# Editing a minibinder against a globin domain-containing protein

The target is a globin domain-containing protein from Candidatus Manganitrophaceae bacterium.

Target sequence: MSEVRDSFKRISQMGFSDYFYNRLLTSDVKIRAMFHGTDFAKQKKALIDGVYVLIDYHEGGPLGKMSIRRLGEKHNRSHMNIPADLYEIWVDCFILTLSEKDPKFSASLELQWREVLKPGIDHMISNY

Starting binder sequence: SREVREIIRELREILRELREEAAEAEEEMRELLEDLIGLAEALIVLLEVYESPETAYNIAENFLEDAEDEGHPPRFMRRLRRIRDRLRRVVNQ

Modelled complex:
Amino acid sequence: MSEVRDSFKRISQMGFSDYFYNRLLTSDVKIRAMFHGTDFAKQKKALIDGVYVLIDYHEGGPLGKMSIRRLGEKHNRSHMNIPADLYEIWVDCFILTLSEKDPKFSASLELQWREVLKPGIDHMISNY
Amino acid sequence: SREVREIIRELREILRELREEAAEAEEEMRELLEDLIGLAEALIVLLEVYESPETAYNIAENFLEDAEDEGHPPRFMRRLRRIRDRLRRVVNQ
């Protein structure tokens, strides 16, 4: 199991979403405004699921491939209006939260997570 | 847990049957079966490697909701919905 997959296992068992969204919503007034009226119970649930999809996508796995295909099919009807620069803030908040909560966090782990998350996020930006 | 191991065993059986049917299927049906293959494979990894029934349940629920009325073979959809329901019970214990 890769170091990123070990890290994912740890954060999926610790309520990571609560810590992440608390940080994200205090990081930038534009982000806080975008999430006004959001059902955070649903959004917190979606974080861990989404991160798993990003890991699978990076590995060329079947769930990641399927999720990207379905996203492309739904693009014309409904899509998130999140600018590319806000994804950079999202990633930085994810890494910062990870640095505080994953007991095995390291500079090496940070670089690996950034590499793993990049392909799926780049895909989502290109479909914007 | 024993319930999770039994779920993994059933998922492997579903996966084997899906792969057999996909190998004989025409392109349109093969794509639909490959969606379900992807789900079954992901659920096994989430349960066996990540040991996260909660994440497995959430991914199953989201996928099956999105896949509703997409034409996937009803027999496999019913078995996967039963897996999702068993995962819900594991998560709620």

All structures, and all verdicts on whether an edit helps, harms or preserves binding, are computed rather than measured.

## 1. What do Asp35Glu, Tyr50His and Ala67Met do together?

Prediction: Binding is about unchanged, so the starting design remains the running best. On binder helix 2, Glu35 keeps the salt bridges to target Arg69 and Arg70, while the smaller His50 retains target Arg5 and Phe8 but loses Lys9 and Tyr52. Binder Glu35 and Met67, on helix 3, both reach target Met66. Gains and losses may cancel.

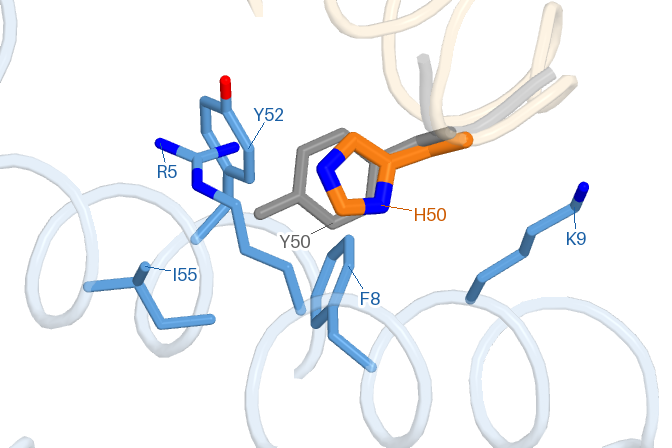
Tyr50His, with the old side chain gray, the new one orange, and target residues including Arg5, Phe8 and Tyr52 blue. Here and below, any dashes link polar atoms that lie close in one sampled model; the text counts only contacts that most of the models share.

## 2. How does Glu31Asp fare?

Prediction: The candidate scores about level with the running best and is set aside. Neither acid makes lasting contact with the target from this helix 2 position, so the shortening probably matters little.

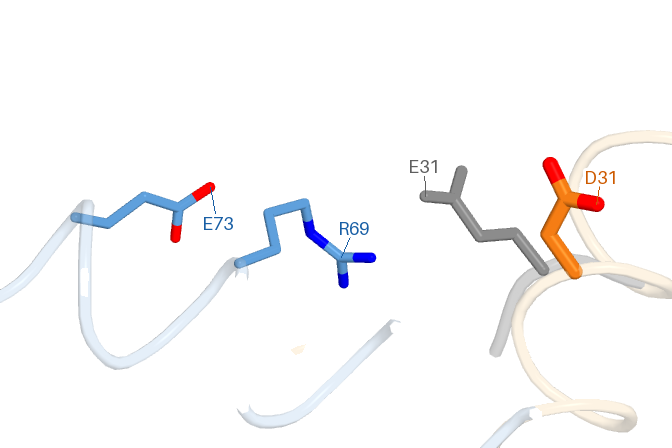
Glu31Asp with target Arg69 and Glu73.

## 3. What follows from His72Tyr?

Prediction: The predicted effect is neutral, and the edit is not kept. The binder's loop histidine only grazes target Arg70, whereas tyrosine hydrogen-bonds to it. Such a bond may add little when water can satisfy the same groups.

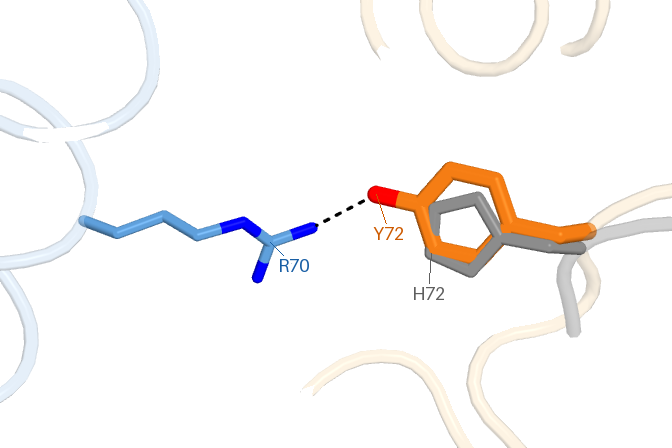
His72Tyr with target Arg70.

## 4. What happens with Asp35Asn?

Prediction: Binding is greatly improved, and this candidate becomes the running best. Replacing the helix 2 acid with a neutral amide trades salt bridges to target Arg69 and Arg70 for contact with Met66. Binder Asp66 now rests against target Arg70, and binder His72 against target Met66. An uncharged residue may sit more comfortably beside methionine, though the contacts do not fully explain so large a gain.

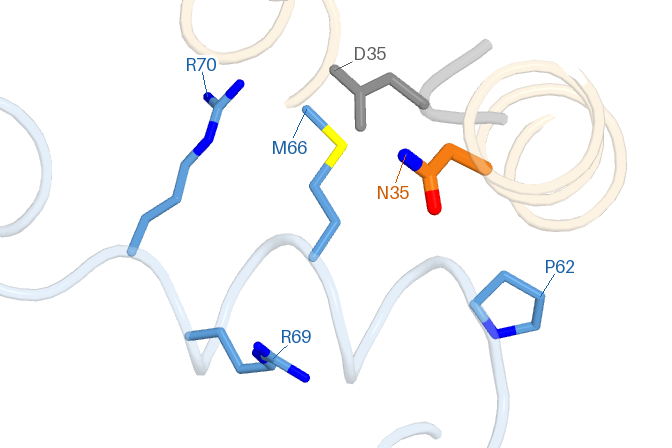
Asp35Asn with target Met66, Arg69 and Arg70.

## 5. How do Asp66Asn and Asp69Leu compare with the running best?

Prediction: The candidate scores below it and is dropped. On binder helix 3, Asn66 loses the aspartate's contact with target Arg70, while loop position 69 has no stable partner before or after. Binder His72 also leaves target Met66. Removing these acids may weaken attraction to a basic stretch of the target.

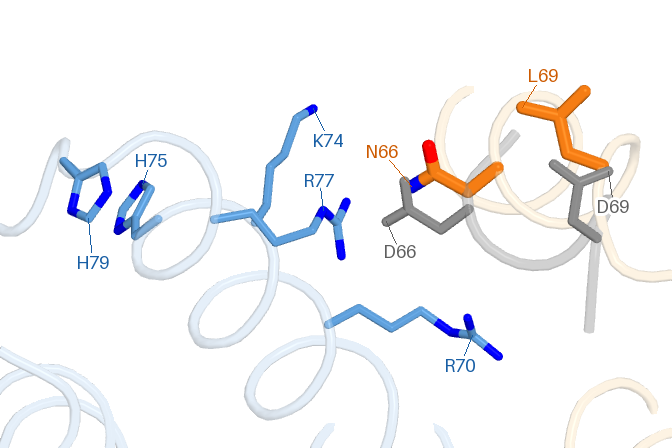
Asp66Asn and Asp69Leu with target Arg70, Lys74 and His75.

## 6. What is the effect of Gly38Tyr, Phe63Trp and Ala67Glu?

Prediction: The predicted effect is strongly negative, and none is kept. Binder Tyr38, on helix 2, lies against target Pro62 and Met66. On helix 3, Trp63 keeps target Met66 but loses Leu63, and binder Glu67 forms a salt bridge to target Arg70. The binder shifts, and its Val49 and Tyr50 lose contacts with target Lys9. The larger rings may be displacing it, but no edit is tested alone.

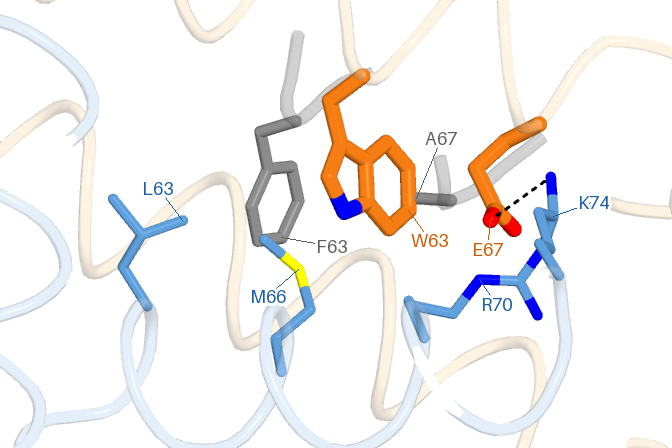
Phe63Trp and Ala67Glu with target Leu63, Met66 and Arg70.

## 7. Where do Ala42Ser and Val45Lys lead?

Prediction: The candidate scores above the running best and replaces it. Both edits lie on binder helix 2. Ser42 keeps alanine's contact with target Tyr52, adds a hydrogen bond to it and reaches target Leu63. Where valine made only glancing contacts, Lys45 forms salt bridges with target Asp56 and Glu59. A small hydroxyl and a long basic side chain plausibly suit these partners, outweighing contacts lost by binder Val49 and Tyr50.

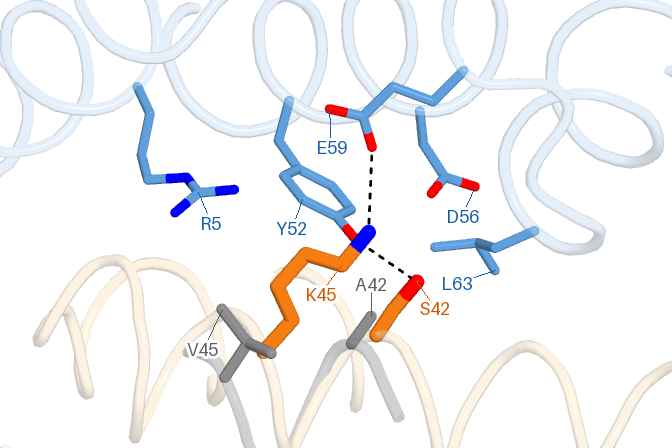
Ala42Ser and Val45Lys with target Tyr52, Asp56 and Glu59.

## 8. What comes of Gly38Leu, Glu41Gln and Ser42Thr?

Prediction: Binding is sharply reduced, so these helix 2 edits are discarded. Binder Leu38 covers target Pro62 and Met66, while Gln41, like the glutamate, only brushes Pro62. Binder Thr42 keeps target Leu63 but loses Tyr52, hydrogen bond included, and helix 3 loses contacts with target Ile48 and Asp49. Threonine's extra methyl may fit poorly, although the accompanying edits leave the cause open.

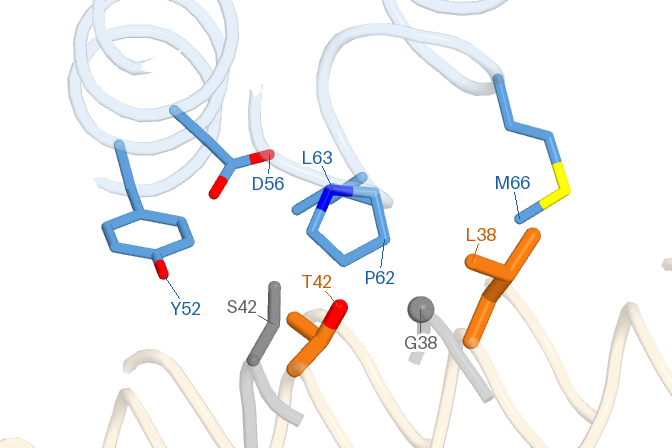
Ser42Thr and Gly38Leu with target Tyr52, Pro62, Leu63 and Met66.

## 9. How does the design respond to Leu46Arg and Ser52Arg?

Prediction: It scores far below the running best, which stands. Binder Leu46, on helix 2, previously lay against target Tyr52, and the binder's loop residue Ser52 skimmed target Ser12. The candidate cannot be placed reliably, so its contacts are unknown. Arginine might spoil a hydrophobic contact or be repelled by target Arg5 and Lys9.

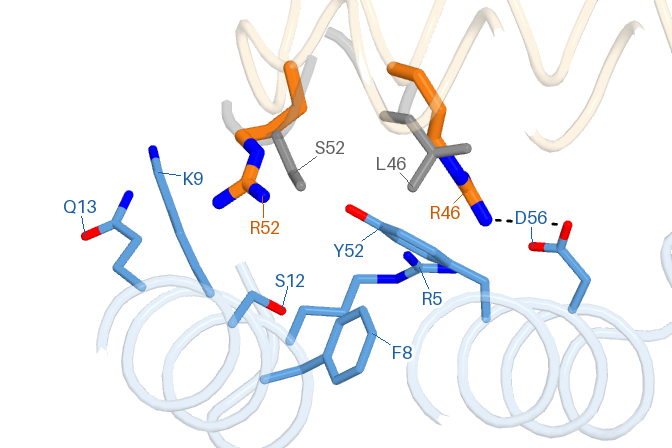
Leu46Arg and Ser52Arg with target Arg5, Lys9, Ser12 and Tyr52.

## 10. What about Tyr50Gly with Glu51Ala?

Prediction: The predicted effect is heavily negative, and both edits are dropped. In the running best, Tyr50 ends helix 2 against target Arg5, Phe8 and Tyr52, and the adjoining loop's Glu51 pairs with target Lys9. No dependable bound structure emerges for the candidate. Losing ring and charge together probably removes an anchor, and glycine may also loosen the helix.

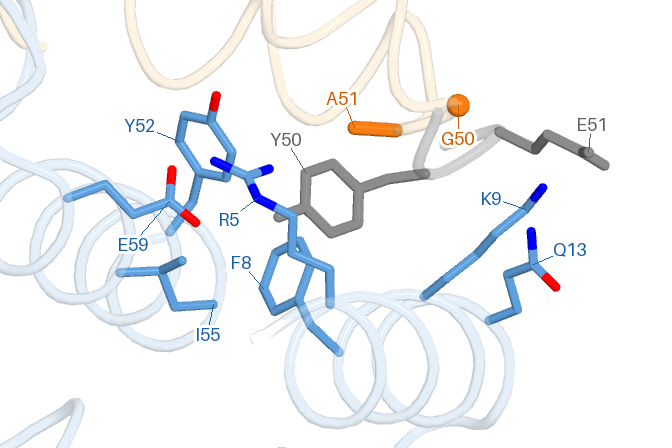
Tyr50Gly and Glu51Ala with target Arg5, Phe8, Lys9 and Tyr52.

## 11. What do Gly38Leu, Glu41Gln and Thr55Ser do together?

Prediction: Binding is improved, giving a new running best. The binder changes position: on helix 2, Leu38 meets target Pro62, Lys65, Met66 and Arg69, a surface glycine could hardly reach, and Gln41 settles against Pro62. On helix 3, Ser55 exchanges threonine's contact with target Ile48 for Tyr52 and a hydrogen bond to Asp49. Binder Ser42 switches its hydrogen bonding from target Tyr52 to the backbone at Pro62.

Candidate 8 shares Gly38Leu and Glu41Gln, so the contrast lies in keeping Ser42, introducing Ser55, or both.

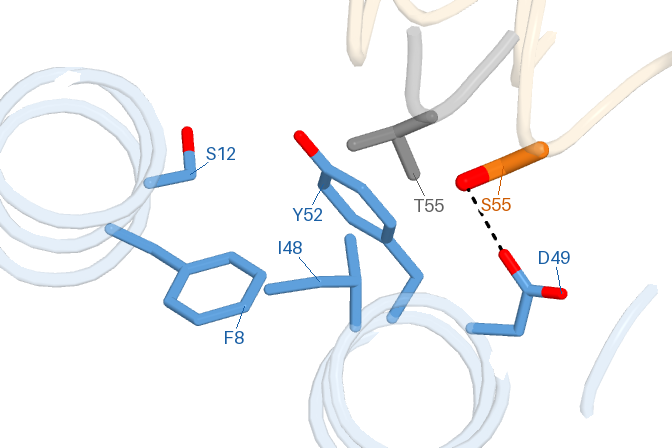
Thr55Ser with target Ile48, Asp49 and Tyr52.

## 12. How does Glu51Asp fare?

Prediction: Binding is essentially unchanged, and Glu51 stays. The shorter acid in the binder's loop still forms a salt bridge with target Lys9, suggesting that either length serves. A new pairing of binder Glu70 with target Lys74 brings no evident benefit.

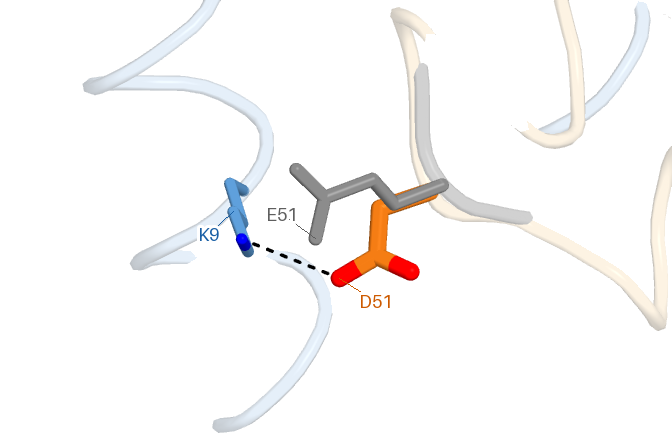
Glu51Asp with target Lys9.

## 13. What happens with Leu38Asp?

Prediction: The candidate scores far below the running best and is rejected. On helix 2, Asp38 still touches target Pro62 and Met66 and gains a salt bridge to Arg69, but loses Lys65. Binder Leu39 leaves target Met66, and binder Ser42 loses its bond to the Pro62 backbone. The charge pair apparently cannot compensate for the disturbed fit around it.

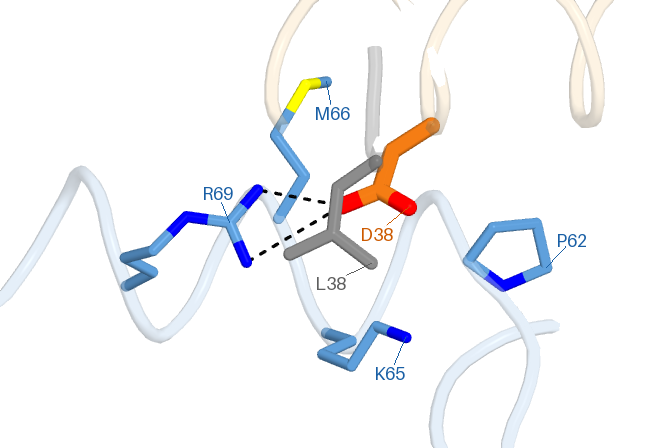
Leu38Asp with target Pro62, Lys65, Met66 and Arg69.

## 14. What follows from Leu38Glu?

Prediction: Binding is greatly reduced, so leucine is retained. Binder Glu38 keeps only target Pro62, giving up Lys65, Met66 and Arg69, and binder Ser55 loses target Tyr52. With the rest of the binder unaltered, glutamate seems unable to replace leucine's broad nonpolar contact.

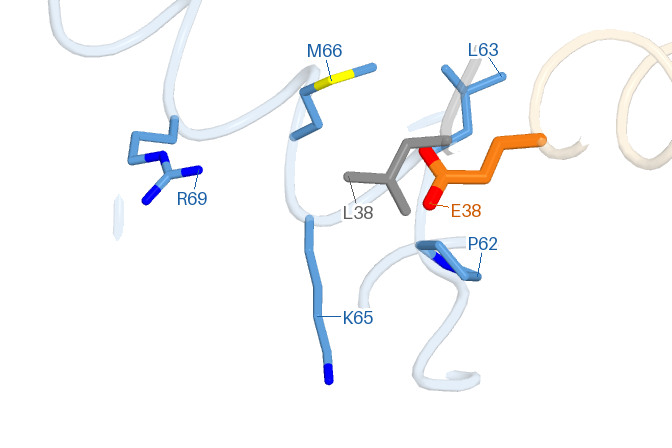
Leu38Glu with target Pro62, Lys65, Met66 and Arg69.

## 15. Where do Glu34Leu, Ser42Asp and Lys45Leu lead?

Prediction: The predicted effect is strongly negative, and none of these helix 2 edits survives. In the running best, Glu34 hardly reaches target Arg69, Ser42 hydrogen-bonds to the target backbone at Pro62 and Leu63, and Lys45 pairs with target Asp56 and Glu59. The candidate's placement is too uncertain to read contacts from. Leucine cannot keep those salt bridges, and a charge at position 42 may be costly to bury.

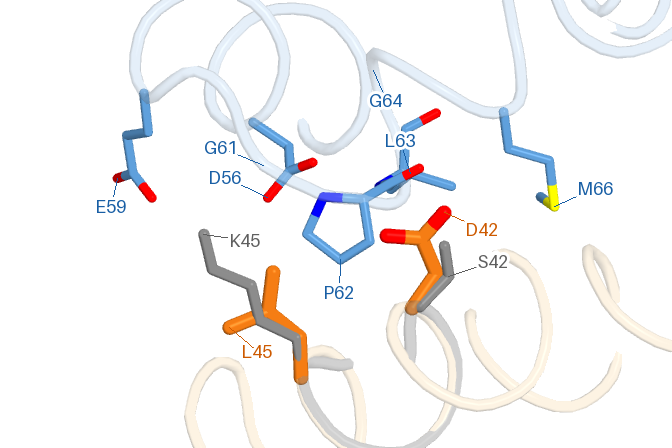
Lys45Leu and Ser42Asp, overlaid on the earlier design's pose, with target Asp56, Glu59, Pro62 and Leu63.

## 16. What is the effect of Ser42Pro and Phe63Leu?

Prediction: Binding is steeply reduced, and the running best holds. The edits remove binder Ser42's hydrogen-bonding hydroxyl and the helix 3 ring that lay against target Met66 and Arg70. No trustworthy complex is obtained. Proline within helix 2 probably distorts it, though the smaller residue at binder position 63 may contribute.

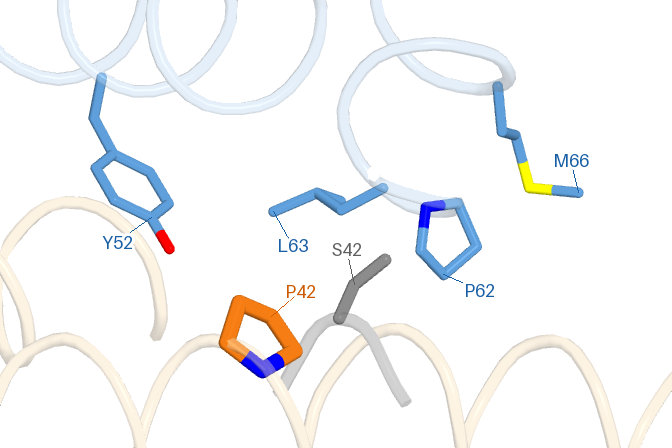
Ser42Pro with target Tyr52, Pro62, Leu63 and Met66.

## 17. What comes of Leu38Glu with Ser42Ala?

Prediction: The candidate scores roughly level with the running best and is not adopted. On helix 2, Glu38 loses leucine's contacts with target Pro62 and Lys65 but keeps Met66 and forms a salt bridge to Arg69. Binder Ala42 gives up serine's hydrogen bonds and nestles against target Leu63 and Met66. Comparison with candidate 14 shows that Ser42Ala offsets the predicted cost of Leu38Glu, perhaps by letting glutamate reach the arginine.

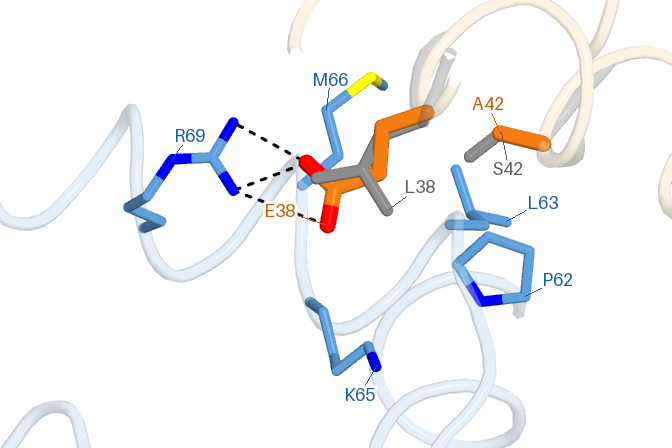
Leu38Glu and Ser42Ala with target Leu63, Met66 and Arg69.

## 18. How do Tyr50Phe, Glu51Tyr and Asn62Asp compare with the running best?

Prediction: Binding is about unchanged, and the edits are left behind. On helix 2, Phe50 keeps contact with target Arg5, Tyr52, Ile55 and Asp56, without tyrosine's hydrogen bonds to Asp56 and Glu59. The binder's loop residue Tyr51 loses the salt bridge to target Lys9, and Asp62 on helix 3 loses a faint contact with target His75. Side-chain packing here appears to matter more than these polar bonds.

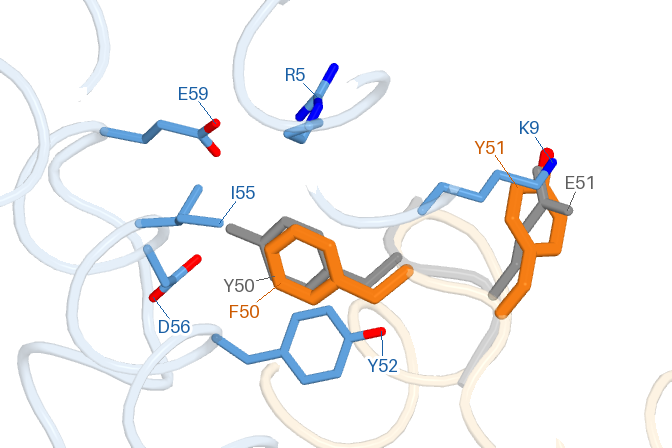
Tyr50Phe and Glu51Tyr with target Arg5, Lys9, Tyr52 and Asp56.

## 19. How does the design respond to Lys45Met and Tyr50Leu?

Prediction: The predicted effect is neutral, so neither helix 2 edit is kept. Met45 trades lysine's salt bridges for contact with target Tyr52, Pro62 and Leu63. Binder Leu50 keeps target Tyr52 and otherwise moves to Phe8 and Asp49. The binder repositions, drawing its Leu38 away from target Met66 and Arg69. New hydrophobic contacts may balance those lost.

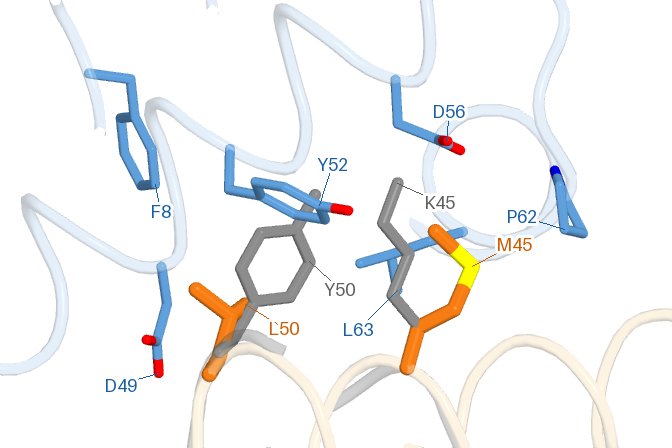
Tyr50Leu and Lys45Met, with the old binder overlaid on the new pose, beside target Phe8, Tyr52, Pro62 and Leu63.

## What does this target want from a binder?

The overall best is candidate 11, which carries Asp35Asn, Gly38Leu, Glu41Gln, Ala42Ser, Val45Lys and Thr55Ser. It scores far above the start, and its interface is predicted with confidence.

Final sequence: SREVREIIRELREILRELREEAAEAEEEMRELLENLILLAQSLIKLLEVYESPESAYNIAENFLEDAEDEGHPPRFMRRLRRIRDRLRRVVNQ

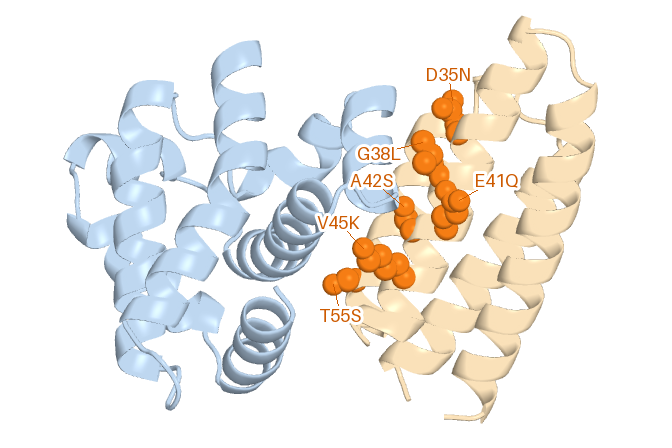
The final complex, with the target pale blue, the binder pale orange and side chains that differ from the start as orange spheres.

Along binder helix 2, the predictions favor neutral asparagine at 35, the only edit to give a large gain alone, and leucine at 38 against target Pro62 and Met66. Position 42 suits a small residue, serine or alanine, beside target Leu63. Lysine at 45 complements target Asp56 and Glu59, although methionine is tolerated together with Tyr50Leu. Around target Tyr52, the preference is for leucine at 46 and a sizeable aromatic or hydrophobic residue at 50.

On helix 3 and the following loop, the favored design offers Ser55 and Asn58 as hydrogen-bond partners for target Asp49, hydrophobic Ile59 and Phe63 for target Leu63 and Met66, and acidic Asp66 and Glu70 for target Arg70.

The predictions discourage an acid at binder position 38 while Ser42 is present. On the less direct evidence of combined edits, they also discourage threonine, aspartate or proline at 42, arginines at 46 and 52, bulkier rings at 38 and 63, stripping both 50 and 51, and removing the acids at 66 and 69. Overall, they favor side chains that fit together with their neighbors over simply adding salt bridges or hydrogen bonds.